Mutating an antibody Fv against a bacterial nucleotidyltransferase domain-containing protein

The target is a bacterial nucleotidyltransferase domain-containing protein, or possibly one domain of it, and its residues carry no prefix: MESENKNLLKLKELVTGFLKDEKVTILVFGSRARKENLPFSDVDIGIMPHNGFSDIKLALLREKIEDSSIPYKVDIVNLAEVSQGFRKEVLKDAVIWKD

The starting antibody Fv has heavy (H:) and light (L:) chains, each numbered sequentially: VH: QVQLVQSGAEVKKPGASVKVSCKASGYTYGILGISWVRQAPGQGLEWMGVIYPFDLKDYAQKLQGRVTMTTDTSTSTAYMELRSLRSDDTAVYYCARVEERALPVWGQGTTVTVSS VL: DIQMTQSPSSLSASVGDRVTITCRASEDISDYLSWYQQKPGKAPKLLIYAADRLQTGVPSRFSGSGSGTDFTLTISSLQPEDFATYYCQQGDDNYTFGQGTKLEIK

Modelled complex:
């Protein structure tokens, strides 16, 4: 849907802009990566840091998204801090938003 | 926009090793999962293994012990090394990017010939 | 390892024909099934992912269906450029391929 595409693009620009100066790869996974999502379903975002990444910056990003007009629940994970099994499953599904 | 460019053809003798490179362009900081697939002359596609970021990897069971996959994130290059080569390892070796549990982007292939 | 079995191994058809190729997994792979086309001397090209999703740039005469263990690739009206070898690939546990189906001109 057109409004769904605009909201997803808005989220992408917010997240990539917020992390612009960080050496991270930003991924989408789950149903959004497979384009199986229904309108307003959750968005799963993975952050893959390449050298040092602040937990404080991740918390601020979540807060910025929560304070935005974005209409979905956004789940963000730091892939360096999850189990190896979960990380592998995410990386199988993933689509790159930013590298 | 993402492209995978592989190293050139190799001719090897039985017992030797080969290391094929796969350079990703269009990335800024590194590579995602890279799967390696080979194809012997006149045969089908055979999955060899996969390497993901954080040095996560799986190898095909029949190649376990003979194959090593690595990455160099500073050059956005993945490597596949196959040791103790035999004549039936003669094949075209492909790298491919993993996305959505599929392989949407493939390198051009590297021909490896193992002959006495 | 998950085994993938394609049927038929080879097929002869004419331009304009409707063609179906089937793929069976040795265990339930949900919808984690992809289809590829390969022409001689070229790398495989992704056609379908997630069982029924058309890859960008692939003609709409290609379609996929199935879930679980039984999957089908359909070409609704065969064109001259569709004569190639087709592979299925499961993405549930690693990335294993079927043996291929060679589609030849009749």
């Amino acid at each position: 849907m057109e409004s769904e595409n605009k909201n997803l693009l808005k989220l992408k620009e917010l997240v990539t802009g917020f992390l612009k100066d960080e050496k991270v790869t930003i991924l989408v996974f789950g149903s959004r990566a497979r384009k199986e999502n229904l309108p307003f379903s959750d968005v799963d975002i993975g952050i893959m840091p390449h050298n040092g990444f602040s937990d404080i910056k991740l918390a601020l990003l979540r807060e910025k998204i929560e304070d935005s007009s974005i209409p979905y629940k956004v789940d963000i994970v730091n892939l360096a801090e999850v189990s190896q099994g979960f990380r592998k499953e995410v990386l199988k599904d993933a689509v790159i938003w930013k590298d | 926009q993402v492209q995978l460019v592989q190293s050139g053809a190799e001719v090897k003798k039985p017992g030797a090793s080969v290391k094929v490179s796969c350079k990703a362009s269009g990335y800024t900081y590194g590579i995602l999962g890279i799967s390696w697939v080979r194809q012997a002359p006149g045969q089908g596609l055979e999955w060899m293994g996969v390497i993901y970021p954080f040095d996560l990897k799986d190898y095909a069971q029949k190649l376990q012990g003979r194959v090593t996959m690595t990455t160099d994130t500073s050059t956005s290059t993945a490597y596949m090394e196959l040791r103790s080569l035999r004549s039936d390892d003669t094949a075209v070796y492909y790298c491919a990017r993993v996305e959505e549990r599929a392989l949407p982007v493939w390198g051009q292939g590297t021909t490896v010939t193992v002959s006495s | 390892d998950i085994q993938m079995t394609q049927s038929p191994s080879s097929l002869s058809a004419s331009v304009g024909d409707r063609v179906t190729i089937t793929c069976r997994a040795s265990e339930d792979i949900s919808d984690y099934l992809s289809w590829y086309q390969q022409k001689p001397g070229k790398a495989p090209k992704l056609l379908i992912y997630a069982a029924d999703r058309l890859q960008t740039g692939v003609p709409s005469r290609f379609s996929g269906s199935g879930s679980g263990t039984d999957f089908t690739l359909t070409i609704s009206s065969l064109q001259p450029e569709d004569f190639a070898t087709y592979y299925c690939q499961q993405g549930d546990d690693n990335y294993t391929f079927g043996q291929g189906t060679k589609l030849e001109i009749k």

All structures and binding effects described here are computer predictions rather than measurements.

Problem 1. In the starting design, L:Tyr95 only grazes the target's Lys92. What does the mutation L:p.Tyr95His do?

Solution. It is predicted to be helpful, and this design becomes the parent, the one on which further trials build. The histidine has no lasting contact with the target, while L:Arg53 gains a hydrogen bond to the Lys35 backbone. Any benefit seems indirect.

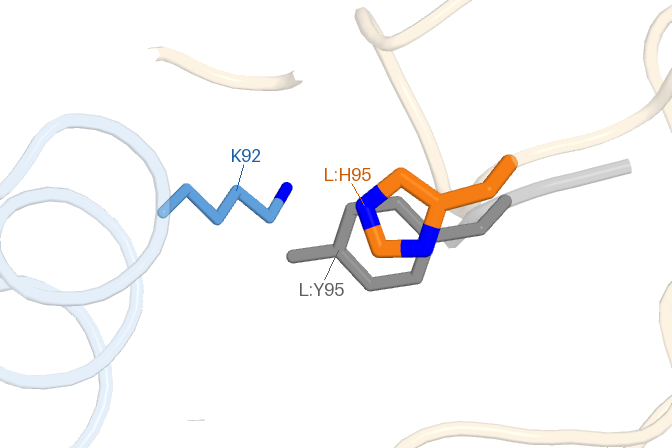
L:p.Tyr95His near Lys92, with the old side chain in gray, the new one in orange and the target in blue. Dashes in these pictures mark polar contacts in a single prediction; the text counts only contacts that most of the models share.

Problem 2. H:Glu100, in CDR-H3, lies against Ala33 and Val95, hydrogen-bonds to the Arg34 backbone and pairs backbone to backbone with Asp93. How does H:p.Glu100Asp fare?

Solution. It scores below the parent and is dropped. Aspartate keeps Val95 and bonds to the Ala94 backbone, but gives up Ala33, Arg34 and Asp93. The charge is unchanged, so the likely cause is the shorter reach of a side chain with one less methylene.

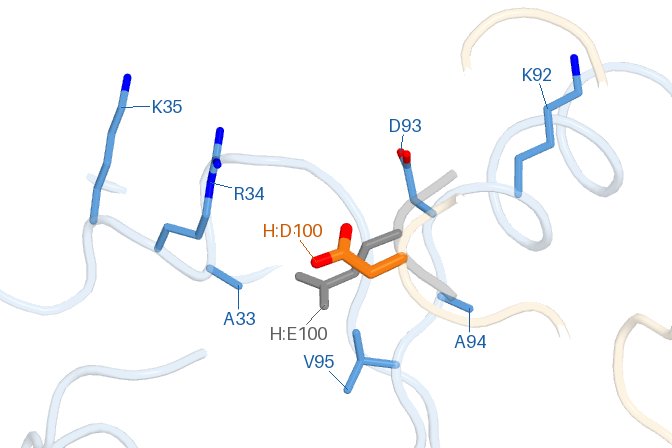
H:p.Glu100Asp with the target's Ala33, Arg34, Asp93, Ala94 and Val95.

Problem 3. What if H:p.Glu100Arg reverses the charge of that same glutamate beside Ala33, Arg34 and Val95?

Solution. The result is a better predicted binder and the new parent. Arginine retains Ala33, Val95 and the Asp93 backbone pairing, and hydrogen-bonds to the backbone of Ala33 instead of Arg34. Its long stem and donor-rich tip probably suit a site offering both nonpolar surface and a backbone carbonyl.

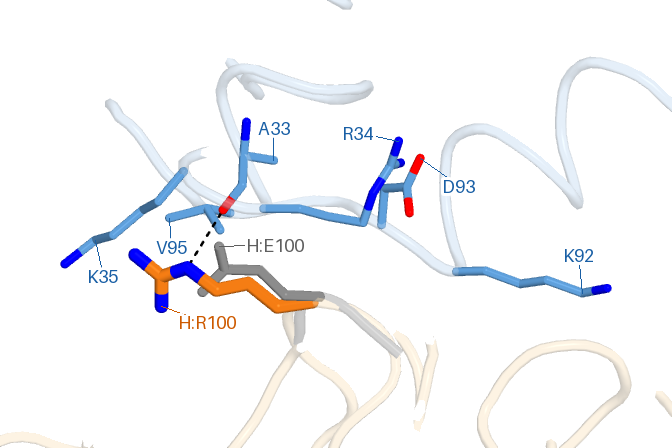
H:p.Glu100Arg among the target's Ala33, Arg34, Asp93 and Val95.

Problem 4. H:Leu32 touches Leu27 and Ile96; H:Phe54 sits among Met48, Leu79, Ala80 and Arg87; H:Arg100 holds Ala33, Asp93 and Val95; and L:Arg53 leans on Lys35. What comes of H:p.Leu32Trp + H:p.Phe54Trp + H:p.Arg100Asp + L:p.Arg53Gln?

Solution. The combination scores far below the parent and is discarded. H:Trp32 loses Leu27, H:Trp54 adds Leu91, H:Asp100 loses Ala33, and L:Gln53 stays on Lys35. The aspartate is a plausible suspect given its earlier showing, but this trial cannot separate the mutations.

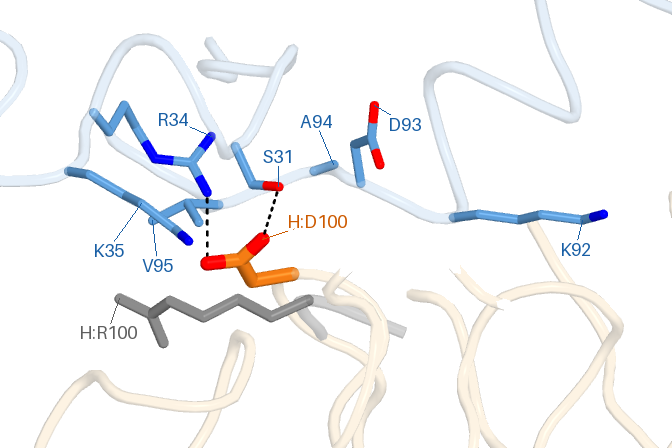
H:p.Arg100Asp with the target's Arg34, Asp93, Ala94 and Val95.

Problem 5. H:Arg97 makes only glancing contact with Ile96. Does H:p.Arg97Leu matter?

Solution. It is predicted to be harmless but no improvement, so the parent stays. Leucine finds no steady partner on the target, and L:Ala50 comes against Lys35. The arginine apparently contributes little to this interface.

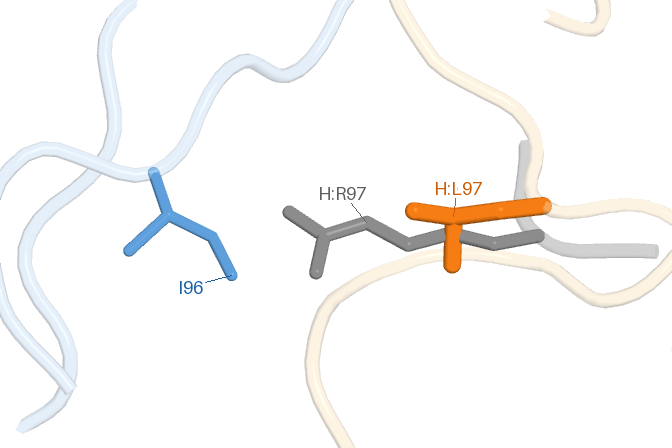
H:p.Arg97Leu beside the target's Ile96.

Problem 6. The backbone of L:Asp92, in CDR-L3, hydrogen-bonds to Lys92. What follows when L:p.Asp92Gly removes its side chain?

Solution. The design scores about level with the parent and is not carried forward. Glycine merely brushes Lys92, and L:Ala50 again meets Lys35. The lost hydrogen bond seems dispensable.

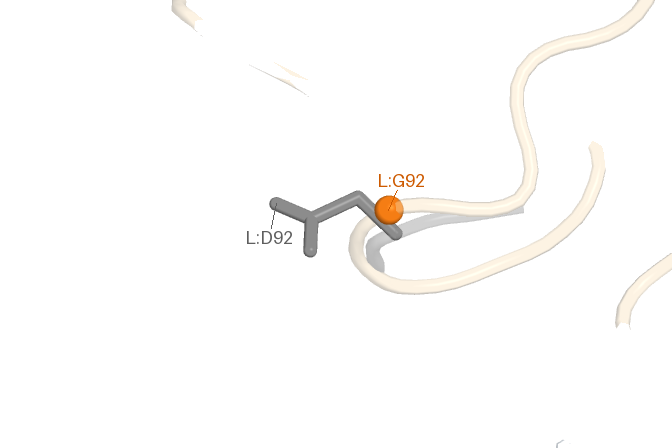
The site of L:p.Asp92Gly, with no target residue near enough to draw.

Problem 7. H:Leu56, in CDR-H2, rests on the helical residues Gln84, Arg87 and Lys88. How does H:p.Leu56Asp do there?

Solution. It gives a much poorer predicted binder, and leucine stays. Aspartate forms a hydrogen bond with Gln84 and a salt bridge with Arg87, but leaves Lys88, while H:Phe54 loses Leu79. Leucine probably covers the hydrocarbon stems of these polar residues, and the new bonds may not repay the cost of stripping water from a carboxylate.

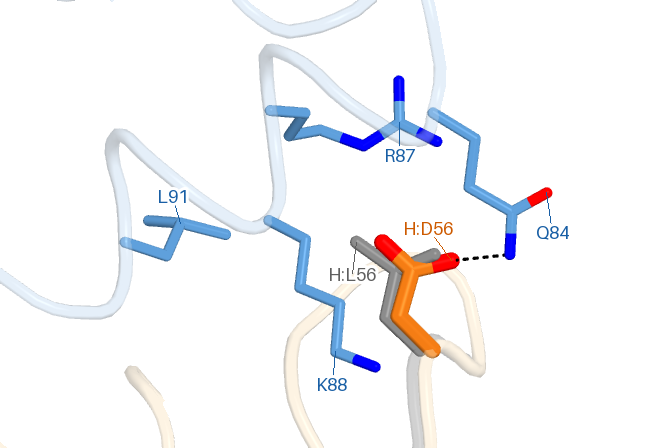
H:p.Leu56Asp facing the target's Gln84, Arg87, Lys88 and Leu91.

Problem 8. In CDR-H1, H:Gly26 skims Asp99, H:Tyr27 lies on Ile96 and Asp99, and H:Thr28 hydrogen-bonds to the Asp99 backbone. In CDR-H3, H:Glu99 lightly meets Lys92, Asp93 and Ala94. What is the effect of H:p.Gly26Phe + H:p.Tyr27Phe + H:p.Thr28Ser + H:p.Glu99Asp?

Solution. The set is predicted to be very harmful and is rejected. None of the new residues makes more than faint contact, and H:Arg100 loses its hydrogen bonds to Ala33 and Asp93. The hold on the target's C-terminal stretch appears to loosen, though no single mutation can be blamed.

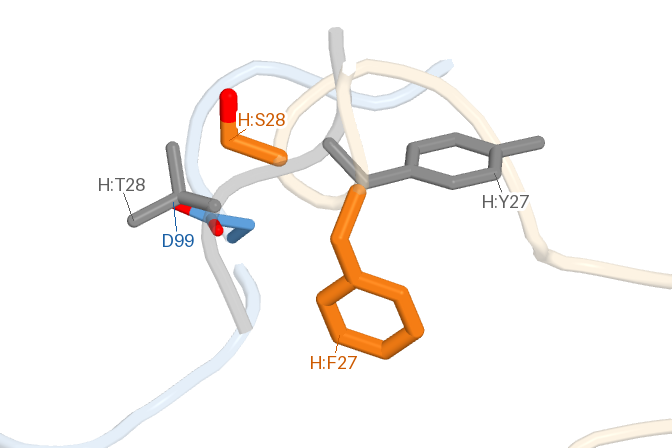
H:p.Tyr27Phe + H:p.Thr28Ser near the target's Asp99, with the old binder laid onto the new pose.

Problem 9. H:Tyr29 lies against the loop residues Lys23 and His50. What happens with H:p.Tyr29Asp?

Solution. The mutant scores below the parent, which keeps its tyrosine. Aspartate loses both partners and only grazes Asp99. A broad ring can likely span these loops where a short acid cannot.

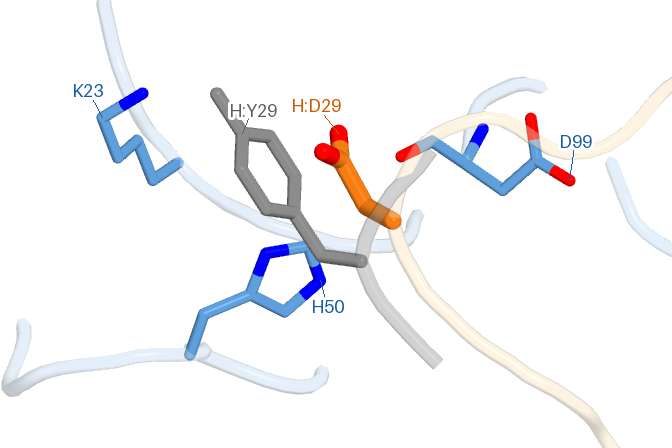
H:p.Tyr29Asp with the target's Lys23, His50 and Asp99.

Problem 10. H:Arg101 forms salt bridges with Glu89 and Asp93 and pairs with the Lys92 backbone, yet sits near the positive charges of Arg34 and Lys92. How does H:p.Arg101Glu turn out?

Solution. It is a far poorer predicted binder and is set aside. Glutamate still rests on Lys92, but the salt bridges and backbone bond vanish, the pose shifts, and H:Tyr52 leaves Lys88, Leu91 and Lys92. Pairing with the target's acids seems to matter more than avoiding its nearby bases.

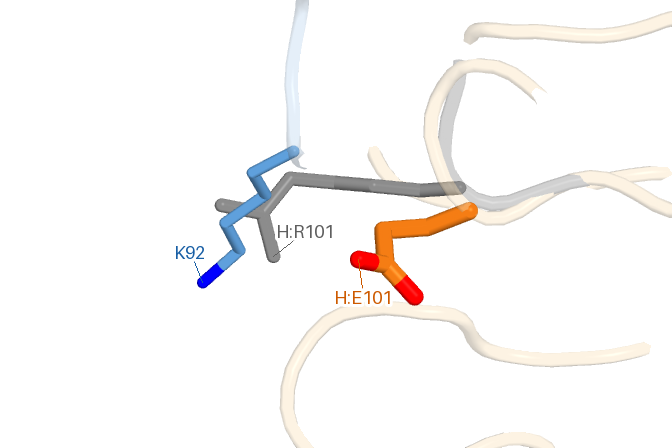
H:p.Arg101Glu by the target's Lys92, with the old binder superimposed on the new pose.

Problem 11. What if H:p.Arg101Met replaces the same arginine, partner of Glu89, Lys92 and Asp93, with a long neutral side chain?

Solution. This also scores far below the parent, so arginine remains. Methionine keeps only its contact with Lys92, without the backbone bond. Since a neutral residue fares badly too, the loss of arginine's polar bonds is a likelier explanation for both trials than repulsion alone.

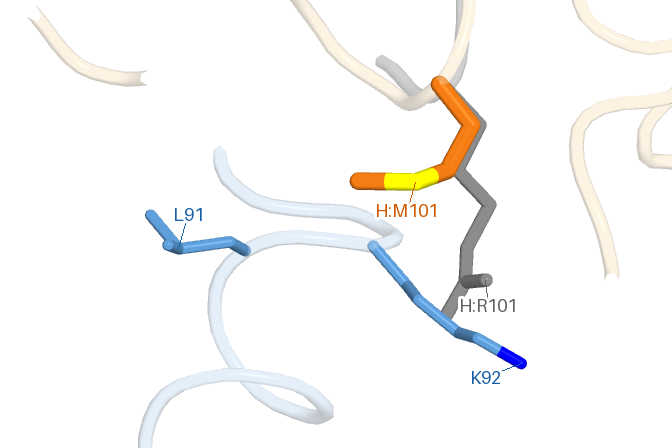
H:p.Arg101Met by the target's Leu91 and Lys92, with the old binder overlaid on the new pose.

Problem 12. H:Arg100 lies along Ala33 and Val95 and bonds to the backbones of Ala33 and Asp93. What does H:p.Arg100Asn bring?

Solution. The mutation is predicted to be strongly harmful and is not kept. Of those contacts, only the Asp93 backbone pairing survives. Asparagine can donate hydrogen bonds, but is probably too short to reach Ala33 or cover Val95.

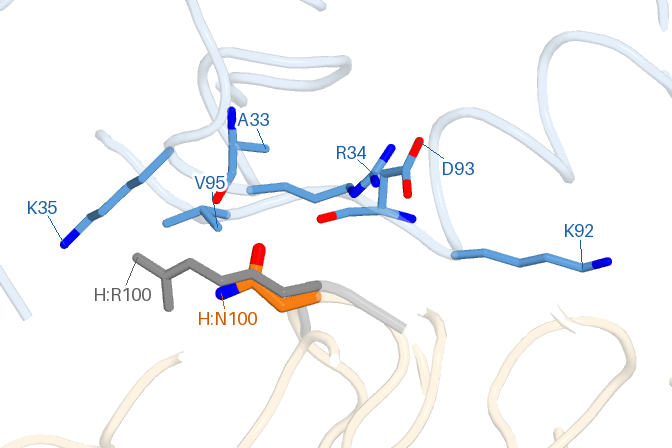
H:p.Arg100Asn with the target's Ala33, Asp93 and Val95.

Problem 13. With H:Arg100 again on Ala33, Asp93 and Val95, how does H:p.Arg100Leu compare?

Solution. It scores below the parent, though less severely than asparagine, and is dropped. Leucine touches Ala33, Arg34 and Val95 and keeps the Asp93 pairing, but its side chain cannot hydrogen-bond to Ala33. This suggests that arginine's nonpolar stem and polar tip both count.

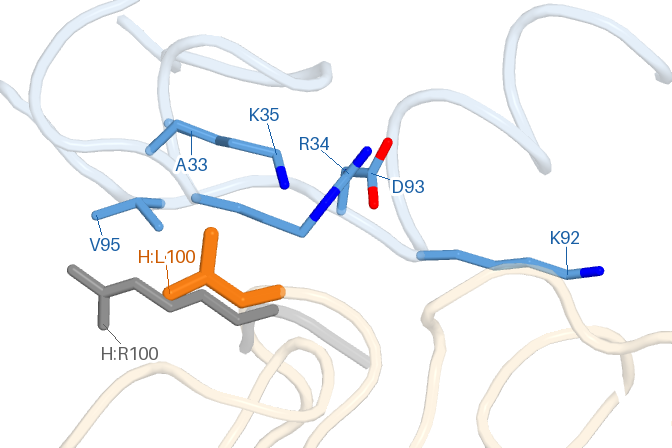
H:p.Arg100Leu with the target's Ala33, Arg34, Asp93 and Val95.

Problem 14. H:Tyr52 rests on Lys88, Leu91 and Lys92, and H:Phe54 on Met48, Leu79, Ala80 and Arg87. L:Tyr32 lies against Arg34, which L:Ala50 just reaches. What comes of H:p.Tyr52Phe + H:p.Phe54Trp + L:p.Tyr32Lys + L:p.Ala50Met?

Solution. Together they make a better predicted binder, which becomes the parent. H:Phe52 keeps the tyrosine's partners, H:Trp54 adds Leu91, and L:Met50 covers Arg34 and Lys35, while L:Lys32 nearly lets go of Arg34. Elsewhere, H:Leu32 gains Met48 and H:Glu99 gains Val95. Fuller packing may explain the gain, but the credit belongs to the whole set.

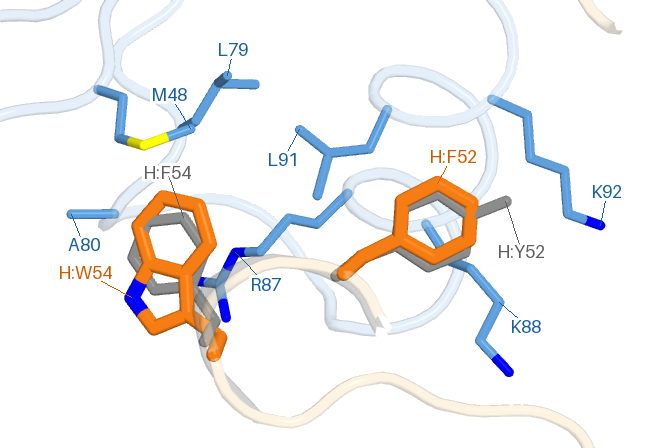
H:p.Tyr52Phe + H:p.Phe54Trp with the target's Met48, Leu79, Ala80, Arg87, Lys88, Leu91 and Lys92.

Problem 15. H:Phe52 touches Lys88, Leu91 and Lys92, H:Arg97 skims Ile96, and H:Glu99 meets Val95. H:Arg100 now adds Arg34 and a salt bridge with Glu36 to its earlier contacts. What results from H:p.Phe52Tyr + H:p.Arg97Gly + H:p.Glu99Arg + H:p.Arg100Lys?

Solution. The design scores far below the parent and is discarded. H:Tyr52 lacks the Lys92 contact, H:Gly97 and H:Arg99 have no stable partners, and H:Lys100 makes only faint contacts. H:Tyr27 and H:Thr28 also release Ile96 and Asp99. Positive charge alone may not suffice at H:100, although the accompanying mutations leave that uncertain.

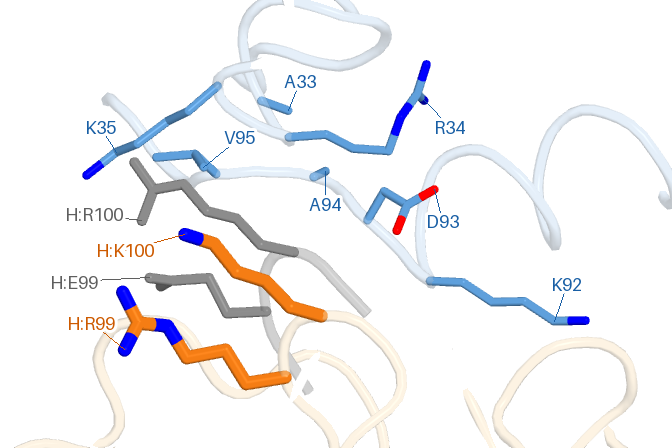
H:p.Glu99Arg + H:p.Arg100Lys near the target's Ala33, Lys92, Asp93 and Val95.

Problem 16. H:Leu56 covers Gln84, Arg87 and Lys88, H:Glu99 touches Val95, L:Met50 lies on Arg34 and Lys35, and L:Arg53 meets Lys35 and hydrogen-bonds to Asn37. How does H:p.Leu56Asp + H:p.Glu99Asn + L:p.Met50Ala + L:p.Arg53Lys fare?

Solution. It is predicted to be very harmful, and the parent stands. The antibody cannot be placed reliably on the target, so no new contacts can be read. H:p.Leu56Asp does badly alone and may well contribute here.

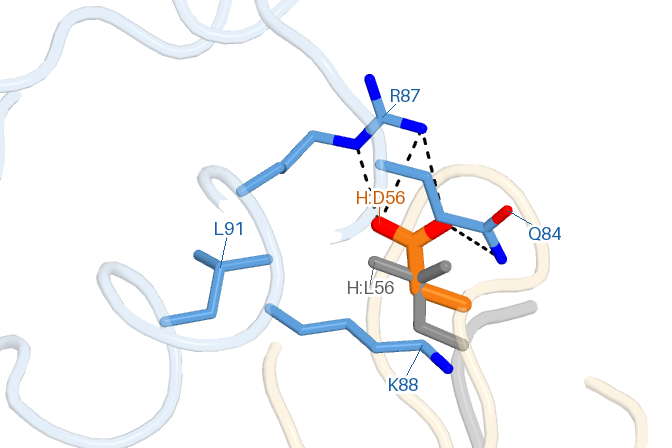
H:p.Leu56Asp with the target's Gln84, Arg87, Lys88 and Leu91.

The best design overall comes from trial 14 and is a far better predicted binder than the start, with a confidently modelled interface. It carries H:p.Tyr52Phe + H:p.Phe54Trp + H:p.Glu100Arg + L:p.Tyr32Lys + L:p.Ala50Met + L:p.Tyr95His.

Its sequence is: VH: QVQLVQSGAEVKKPGASVKVSCKASGYTYGILGISWVRQAPGQGLEWMGVIFPWDLKDYAQKLQGRVTMTTDTSTSTAYMELRSLRSDDTAVYYCARVERRALPVWGQGTTVTVSS VL: DIQMTQSPSSLSASVGDRVTITCRASEDISDKLSWYQQKPGKAPKLLIYMADRLQTGVPSRFSGSGSGTDFTLTISSLQPEDFATYYCQQGDDNHTFGQGTKLEIK

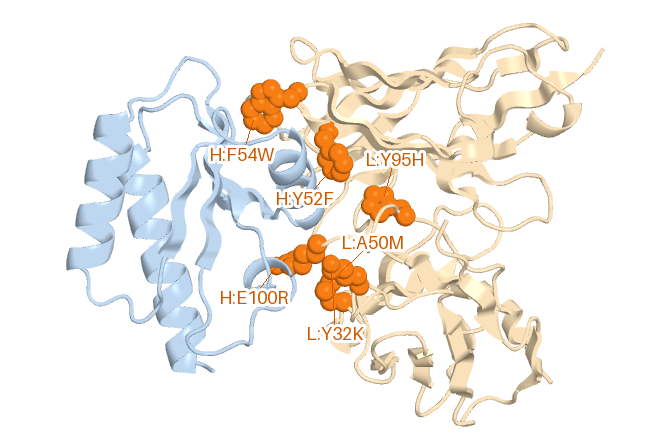
The whole final complex, with the target in pale blue, the binder in pale orange and the side chains that differ from the start as orange spheres.

For this target, the predictions favor neighboring arginines in CDR-H3: H:Arg100 to lie along Ala33 and Val95 and bond to the Ala33 backbone, and H:Arg101 to pair with Glu89 and Asp93. They also favor nonpolar H:Leu56 across Gln84, Arg87 and Lys88, and aromatic H:Tyr29 against Lys23 and His50. Single mutations support each of these choices.

With evidence only from combined mutations, they favor aromatic rings at H:52 and H:54 over the patch around Met48 and Leu91, methionine at L:50 against Arg34 and Lys35, and keeping H:Tyr27 and H:Thr28 by Ile96 and Asp99. H:97 and L:92 each tolerate the replacement tried. The changes to avoid, by these predictions, are shortening H:100 or removing its polar tip, neutralizing or reversing the charge at H:101, and putting aspartate at H:29 or H:56, even though basic target residues lie close by.